# Nanobody variants against HypA

The starting design is a 119-residue nanobody (VHH) that sits against a largely helical surface of the hydrogenase maturation factor HypA, using all three CDRs and part of its framework.

Target sequence: MHELGVVFRIIDDLTELGKENEIEKIHTVTLQLGEVSGVVPSLLTDAWKWAADRTELMKGAELIIETLPAVTYCEDCKCEYETVAHGKICPNCGSEHTYLLRGNEFLIKEISAT

Starting design: QVQLQESGGGLVQAGGSLRLSCAASGYTFIFDAMAWYRQAPGKEREFVAAITDDGTTDYADSVKGRFTISRDNAKNTVYLQMNSLKPEDTAVYYCAAWDLSGLLIKGYWGQGTQVTVSS

Modelled complex:
């Protein structure tokens, strides 16, 4: 688990953004979180609240989490498929020559601020 | 002026142990969080472990069960106990600390200490 590491990255990024854009207050943060990232949303929300409530810029700010579906690419049949449903083995051709295309990352999608 | 100074690095055989320390000077309060990061040659700096002022800990998956982060608020110091070391743990280890309540939210960083694990 590394929810604190994710939170610190978000806090640092948003603090720099707020400084550069003269933002006084951030009210909401929408995060896209990969479904195979290994990050537990409820634990991330708890860690976020702990950190945000200690800052003036983000105090009381809501963290909104949107799930990013995980998608795997098969190199043999060149198809994309849902990672959670099928794992490493391509459901179209049975190949194990596959790699995760997306769904292990997180992104700050948007914020609301004044 | 806040300064973080790491110590305790060195050369160790695989399977061995090291204890890193990071002492903060120029800061009279308790940091909200302290952490360890590492950077191997030719790689990006990566998260290793963090500890909050209330003692909550978090670890990268690659070190979980082998590394233990702790802090001593009386000495204003954070530690990383590294057990069962592997050659892939070879890196420069950096201490970091966050003061979230300040006017300028700022991560402070140490200069790093080299850890080399030989096979």
């Amino acid at each position: 688990m590394h929810e604190l590491g994710v939170v610190f990255r978000i806090i640092d990024d948003l603090t720099e953004l707020g400084k550069e854009n003269e933002i006084e207050k951030i009210h909401t943060v929408t995060l896209q979180l990969g479904e195979v990232s290994g990050v537990v949303p409820s634990l991330l929300t708890d860690a976020w609240k702990w950190a945000a409530d200690r800052t003036e810029l983000m105090k009381g700010a809501e963290l909104i989490i949107e799930t990013l579906p995980a998608v795997t690419y098969c190199e043999d049949c060149k198809c994309e498929y849902e990672t959670v449903a099928h794992g490493k083995i391509c459901p179209n051709c049975g190949s194990e020559h596959t790699y995760l295309l997306r769904g292990n990352e997180f992104l700050i999608k948007e914020i609301s601020a004044t | 002026q806040v300064q973080l100074q790491e110590s305790g690095g060195g050369l160790v055989q695989a399977g061995g142990s090291l204890r890193l320390s990071c002492a903060a000077s120029g800061y009279t309060f308790i940091f909200d969080a302290m952490a360890w990061y590492r950077q191997a040659p030719g790689k990006e700096r990566e998260f290793v472990a963090a500890i909050t002022d209330d003692g909550t800990t978090d670890y990268a998956d690659s070190v979980k069960g082998r590394f233990t982060i702790s802090r001593d608020n009386a000495k204003n110091t954070v530690y990383l106990q590294m057990n069962s070391l592997k050659p892939e743990d070879t890196a420069v280890y950096y201490c970091a600390a966050w003061d979230l309540s300040g006017l300028l939210i700022k991560g402070y960083w140490g200069q790093g200490t080299q850890v080399t694990v030989s096979s």

All structures and changes in binding described here are computed, not measured. Numbering runs sequentially along each chain, without an antibody scheme.

Binder F47, A50, D58 and D61 meet the target's N-terminus, while binder A33 and W98 rest against target F8. Binder D32, T52 and L100 gather around target W50, and binder D32 and D53 form salt bridges with target R54. Every mutation is in the binder and is made on the current lead, initially the starting design.

## 1. D58->L

D58, in CDR2, lies against target H2 and L4 and hydrogen-bonds to the backbone of E3 and L4, despite E3's nearby negative charge. With D58->L, predicted binding is far worse than for the current lead.

The variant cannot be placed confidently on the target. Leucine removes the charge repulsion, but losing the hydrogen bonds probably costs more.

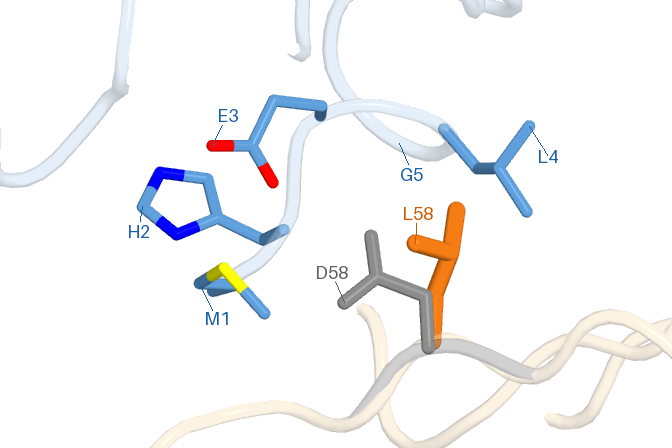
D58->L overlaid on the lead's pose, with the old side chain gray, the new one orange and target M1 to G5 blue. The close-ups each come from a single predicted structure, whose polar contacts are dashed; only those that persist from model to model count as bonds in the text.

## 2. D58->I

D58->I puts a beta-branched hydrophobic residue in place of the same backbone-binding aspartate. Relative to the current lead, it greatly weakens the modelled association.

No reliable pose emerges. Backbone NH groups at the start of a helix often lack partners, and aspartate likely caps them here, which isoleucine cannot do.

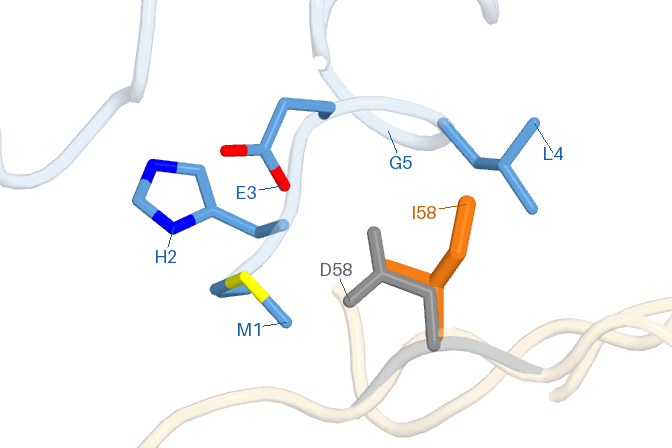
D58->I overlaid on the lead's pose, beside target M1 to G5.

## 3. A33->T

A33->T enlarges the CDR1 alanine that rests on target F8. It pushes predicted binding sharply downward.

The binder's placement is uncertain, so contacts offer no explanation. There may be too little room beside the ring for a branched, partly polar side chain.

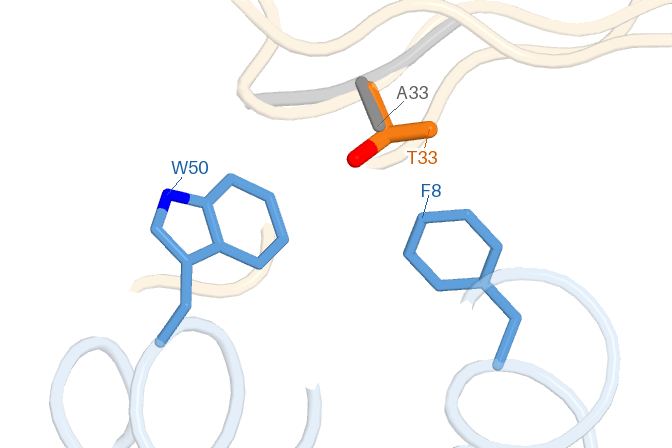
A33->T overlaid on the lead's pose, near target F8 and W50.

## 4. A33->L

A33->L replaces the same methyl group against target F8 with a larger, wholly nonpolar side chain. Relative to the current lead, computed binding deteriorates severely.

Again there is no dependable pose. Since both threonine and leucine fare badly, size is a likelier cause than polarity.

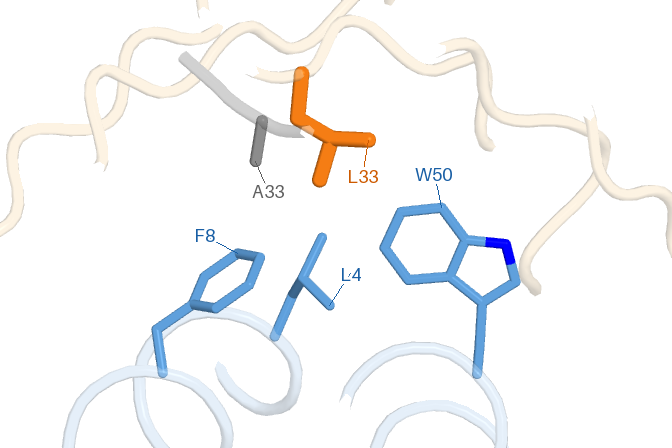
A33->L with target L4, F8 and W50.

## 5. D32->Y, Y59->R, L100->I

D32 touches target W50 and pairs with R54, Y59 grazes target M1 and H2, and L100 lies against target W50, A51 and R54. Built from the current lead, the variant with D32->Y, Y59->R and L100->I is predicted to be much the weaker binder.

Its position on the target is unresolved. Losing a salt bridge and reshaping the neighboring packing could both matter, but no mutation can be singled out.

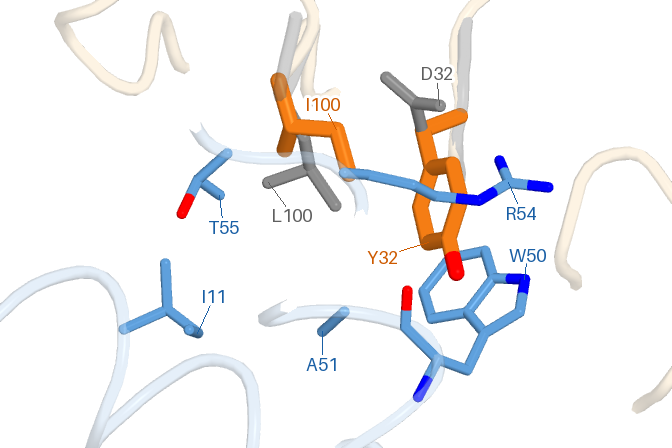
L100->I and D32->Y overlaid on the lead's pose, near target I11, W50, A51, R54 and T55.

## 6. D32->Y, T52->M, D53->Y

D32->Y and D53->Y replace both acidic partners of target R54, and T52->M lengthens a residue touching target W50. For this variant, modelled association is strongly disfavored relative to the current lead.

No trustworthy pose is found. Tyrosines cannot balance the arginine's charge, and three larger side chains may crowd the patch.

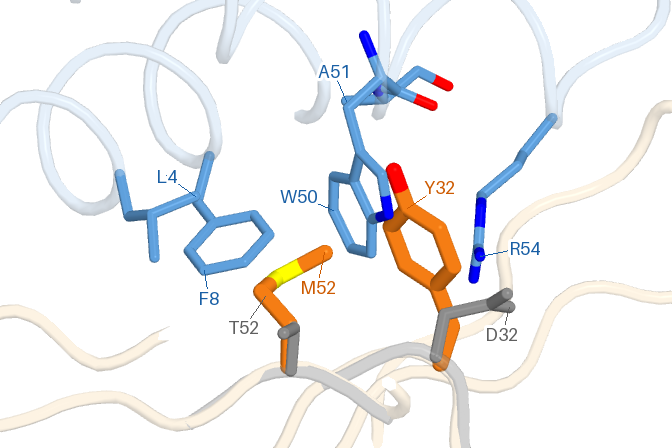
D32->Y and T52->M overlaid on the lead's pose, near target L4, F8, W50, A51 and R54.

## 7. G107->R

G107, in CDR3, has no consistent contact with the target. With G107->R, predicted binding is better than for the current lead, and the mutation is carried forward.

R107 forms a salt bridge with target D12, which already hydrogen-bonds to binder W98. This charge pair is the likely source of the gain. Elsewhere, binder A50 reaches target F8, and contacts around target M1 and H2 rearrange.

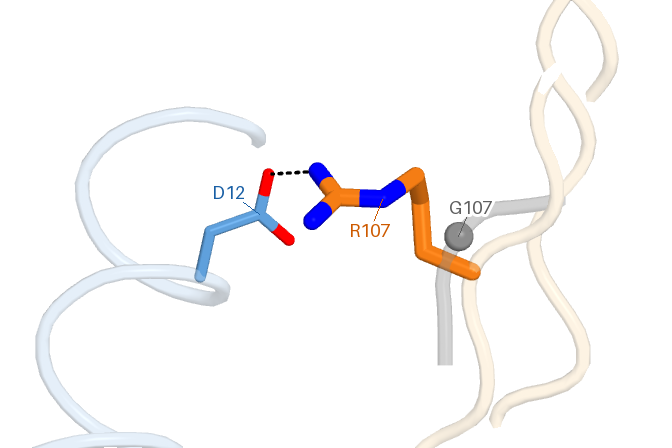
G107->R with target D12.

## 8. I105->A

I105->A trims a CDR3 side chain that, in the current lead, presses on target I11, T15 and T55. It strengthens the computed association, and this variant becomes the lead.

A105 only brushes those residues, but the backbone of binder G102 now hydrogen-bonds to target T55 and E56, and that of binder L103 to target T55. Binder L100 loses its packing on target T55. The smaller residue apparently lets the loop settle, trading side-chain contact for backbone bonds.

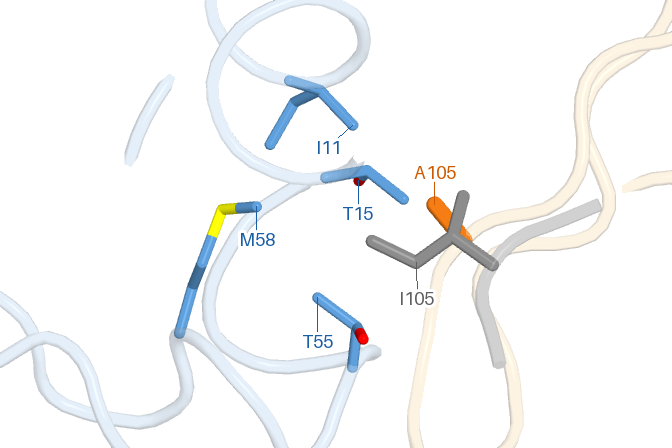
I105->A with target I11, T15, T55 and M58.

## 9. Y59->K

Y59->K changes a CDR2 residue whose backbone hydrogen-bonds to target H2. It moves predicted binding neither up nor down to any real degree, and the lead keeps Y59.

K59 just skims target H2, suggesting that neither the ring nor that hydrogen bond contributes much.

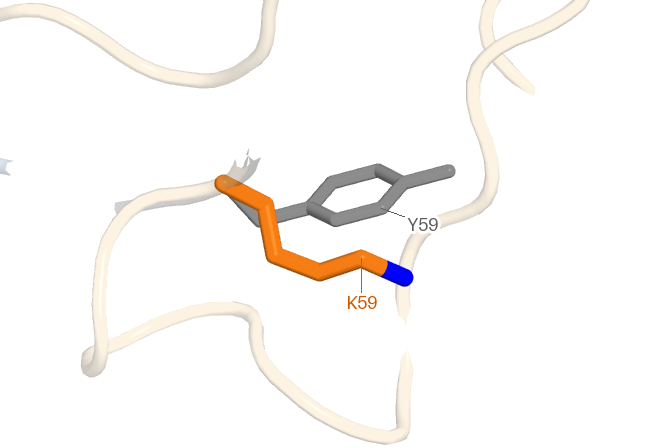
Y59->K, with no target residue close enough to draw.

## 10. R107->Q

R107->Q substitutes a neutral amide for the arginine that lies against target D12 and forms a salt bridge with it. Relative to the current lead, modelled binding deteriorates, so R107 stays.

Q107 still hydrogen-bonds to target D12, and new bonds appear at the target's N-terminus. The decline despite these suggests that the positive charge itself matters.

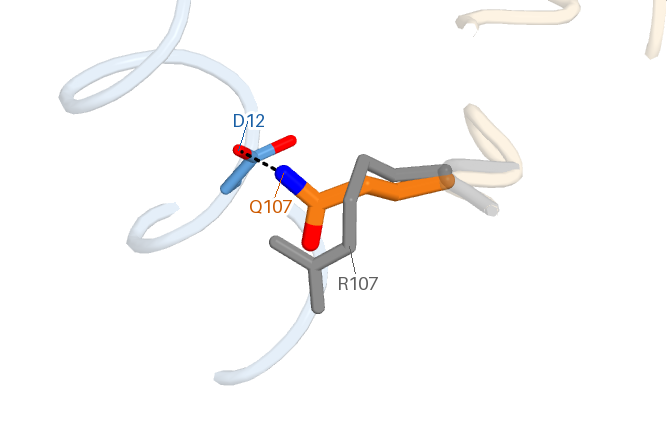
R107->Q with target D12.

## 11. D53->Y, D58->A, G102->N

D53 pairs with target R54, D58 holds the backbone of target E3 and L4, and G102 bonds through its backbone to target T55 and E56. The variant with D53->Y, D58->A and G102->N is predicted to bind more weakly than the current lead.

Y53 makes no lasting contact, A58 retains only packing on target L4, and N102 scarcely reaches target T55 and E56. Each site loses polar interactions, so any of them could be responsible.

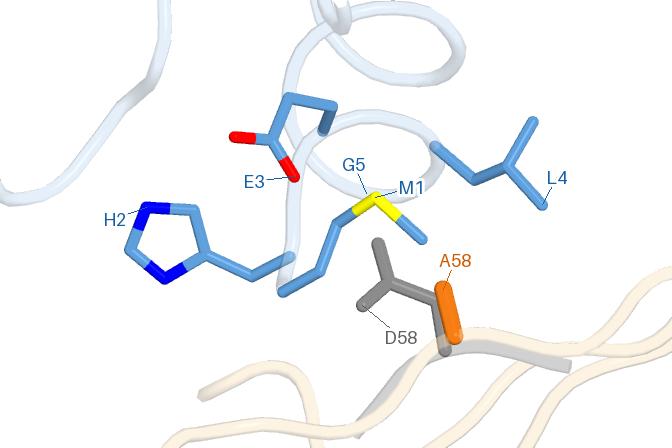
D58->A with target M1 to G5.

## 12. D32->F, T52->L, L103->S

D32 contacts target W50 and R54, T52 touches target L4 and W50, and the L103 backbone bonds to target T55 and L57. With D32->F, T52->L and L103->S, computed association is heavily disfavored relative to the current lead.

F32 and L52 both fit against target W50, but the salt bridge from position 32 is gone, as are the backbone bonds of binder residues 102 and 103. Added hydrophobic bulk seems a poor substitute, though the individual effects cannot be separated.

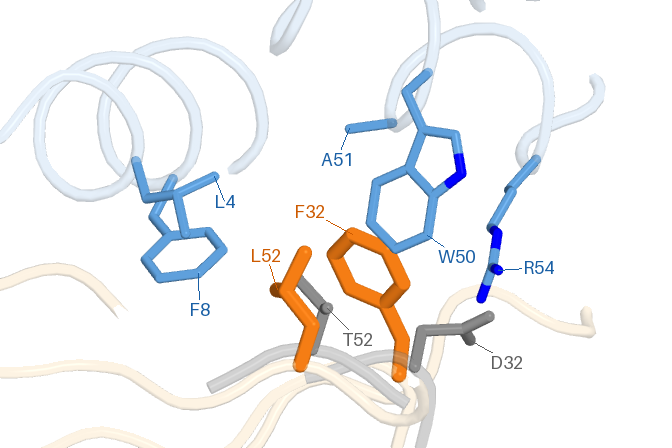
D32->F and T52->L with target L4, F8, W50, A51 and R54.

## 13. D58->F

D58->F places an aromatic ring where aspartate bonds to the backbone of target E3 and L4. Against the current lead, predicted binding is far worse.

Even with the revised CDR3, the variant has no convincing pose. As with leucine and isoleucine, the missing hydrogen-bond acceptor is a plausible cause.

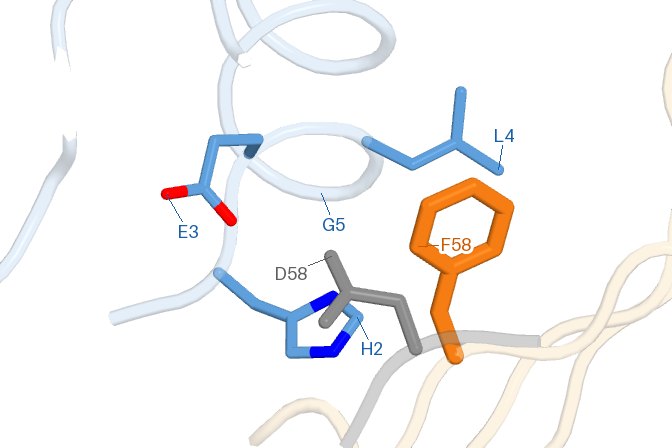
D58->F with target H2, E3, L4 and G5.

## 14. D54->E, Y59->F, L104->Y

Binder D54 has no stable target contact, the Y59 backbone bonds to target H2, and L104 rests on target T15, K19 and L57. Together, D54->E, Y59->F and L104->Y strengthen the modelled association relative to the current lead, and all three are carried forward.

Binder E54, one methylene longer, forms a salt bridge with target R54. Y104 keeps leucine's contacts, adds target G18, and hydrogen-bonds to the backbone of target G18 and I23. Neighboring L103 gains packing on target E24 and L57, while F59 only grazes target H2. E54 and Y104 are plausible contributors, but neither is tested alone.

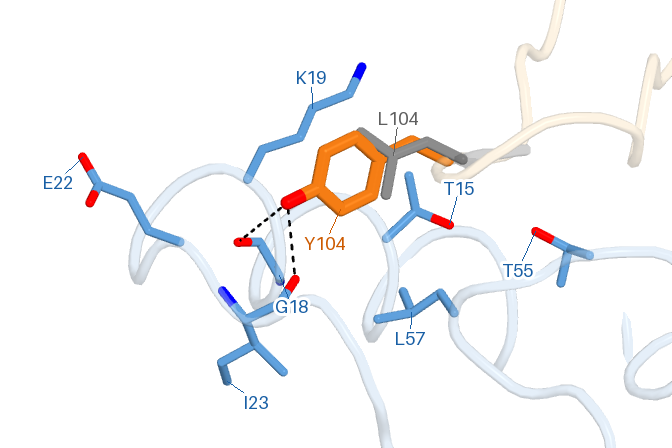
L104->Y with target T15, G18, K19, E22, I23, T55 and L57.

## 15. L103->R

L103 leans on target E24 and L57, and its backbone bonds to target T55 and L57. L103->R leaves predicted binding about where it is and is not adopted.

R103 preserves those backbone bonds and adds others to the backbone of target I23 and E24. However, binder Y104 loses target G18 and binder L100 loses its bond to target T55, so gains and losses may cancel.

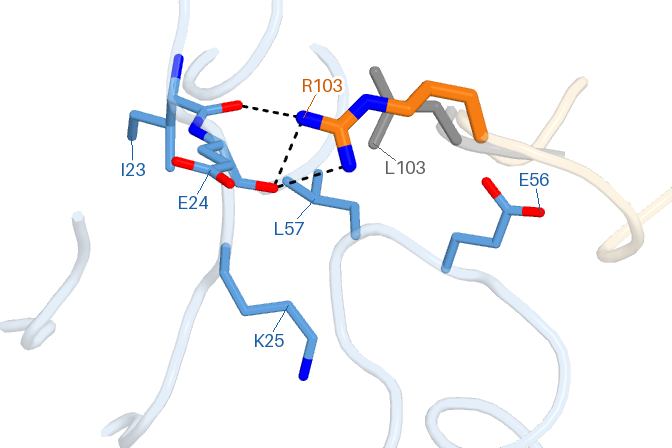
L103->R with target I23, E24, K25, E56 and L57.

## 16. T56->S

T56->S removes a methyl group from a CDR2 residue in marginal contact with target L4. Computed binding remains essentially unchanged, and the current lead stands.

S56 has no persistent target contact, consistent with a peripheral position that tolerates a conservative change.

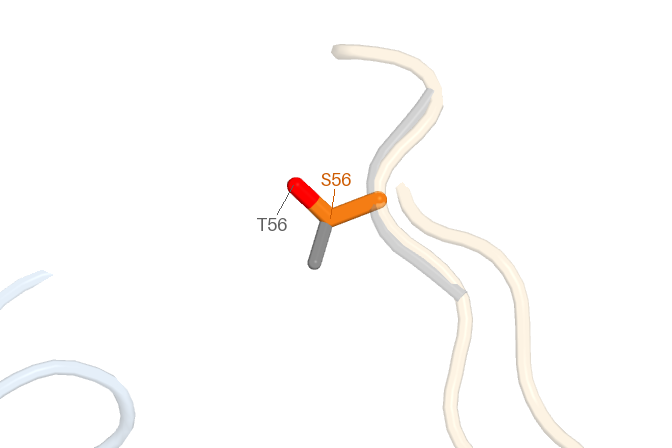
T56->S, with no target residue near enough to show.

## 17. A35->W

A35, in CDR1, hardly reaches target F8. Built from the current lead, the A35->W variant is predicted to be the weaker binder.

W35 does pack against target F8. Binder W98 gains packing on target I11 and D12 but loses its hydrogen bond to D12, and binder R107 loses its packing there. The large ring probably disturbs neighbors that are already well placed.

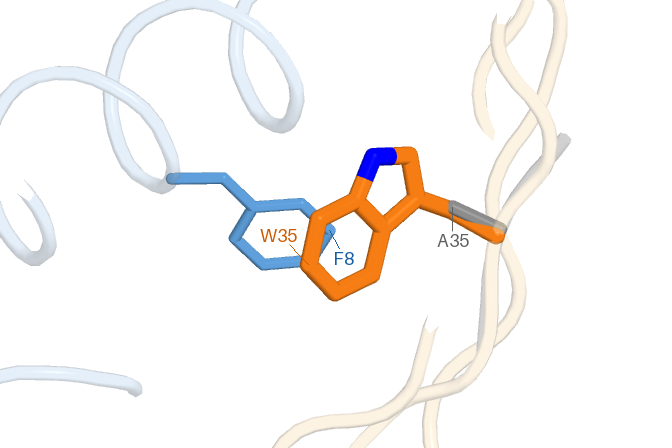
A35->W with target F8.

## 18. D32->F, D58->H, L103->H

D32->F replaces a charge partner of target R54, D58->H the residue holding the target's N-terminal backbone, and L103->H a side chain on target E24 and L57. Modelled association is strongly disfavored relative to the current lead.

H103 keeps its backbone bonds, but F32 offers packing without a salt bridge, and H58 touches only target L4. Binder L100 also loses target W50 and A51. Removal of the two aspartates is the likeliest explanation, although this variant does not isolate it.

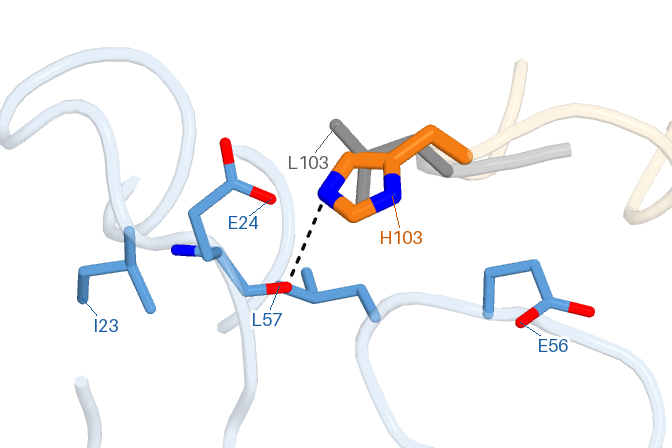
L103->H with target I23, E24, E56 and L57.

## 19. D58->R, F59->Y, W98->M

D58 bonds to the backbone of target E3 and L4, F59 brushes target H2, and W98 lies on target F8 while bonding to D12. With D58->R, F59->Y and W98->M, predicted binding is worse than for the current lead.

R58 and M98 retain packing but lose the hydrogen bonds, and Y59 remains marginal. Those losses probably outweigh any benefit from a positive charge near target E3.

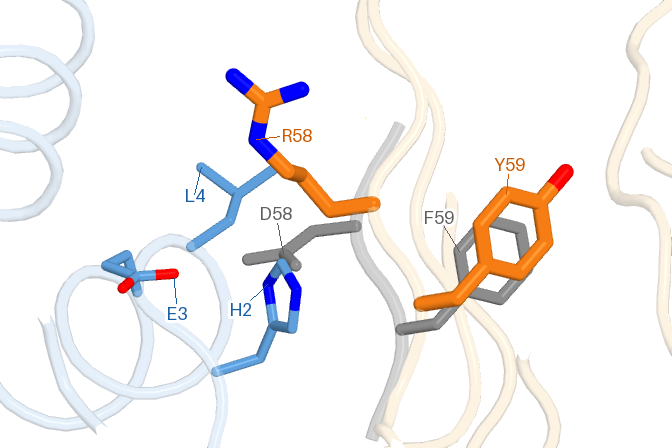
D58->R and F59->Y with target H2, E3 and L4.

## The final design and what HypA wants

The best design overall is variant 14, which differs from the start by D54->E, Y59->F, L104->Y, I105->A and G107->R. Its predicted binding is far better than the starting design's, and its interface is modelled with confidence.

Final design: QVQLQESGGGLVQAGGSLRLSCAASGYTFIFDAMAWYRQAPGKEREFVAAITDEGTTDFADSVKGRFTISRDNAKNTVYLQMNSLKPEDTAVYYCAAWDLSGLYAKRYWGQGTQVTVSS

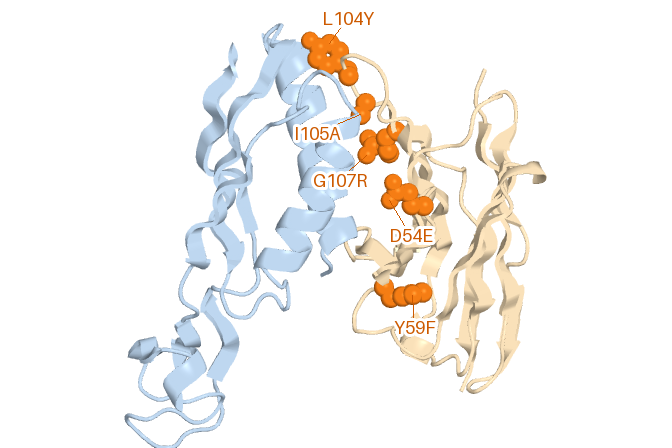
The final complex, with the target pale blue, the binder pale orange and side chains that differ from the start as orange spheres.

The predictions favor a binder that surrounds its packing on target L4, F8 and W50 with specific polar anchors. They favor aspartate at binder position 58 for the target's N-terminal backbone, and arginine at 107 for target D12. Acidic residues at binder positions 32, 53 and 54 suit target R54, although that evidence comes only from combined mutations.

In CDR3, the predictions favor a small residue at 105, which appears to let the backbone of binder G102 and L103 bond along target T55 to L57. Binder W98 and L100 supply packing, and Y104 combines packing with hydrogen bonds. Binder positions 56, 59 and 103 tolerate the single substitutions tried.

The predictions argue against hydrophobic replacements for binder D58, against trading salt bridges for aromatic rings, and against enlarging binder A33 or A35 beside target F8.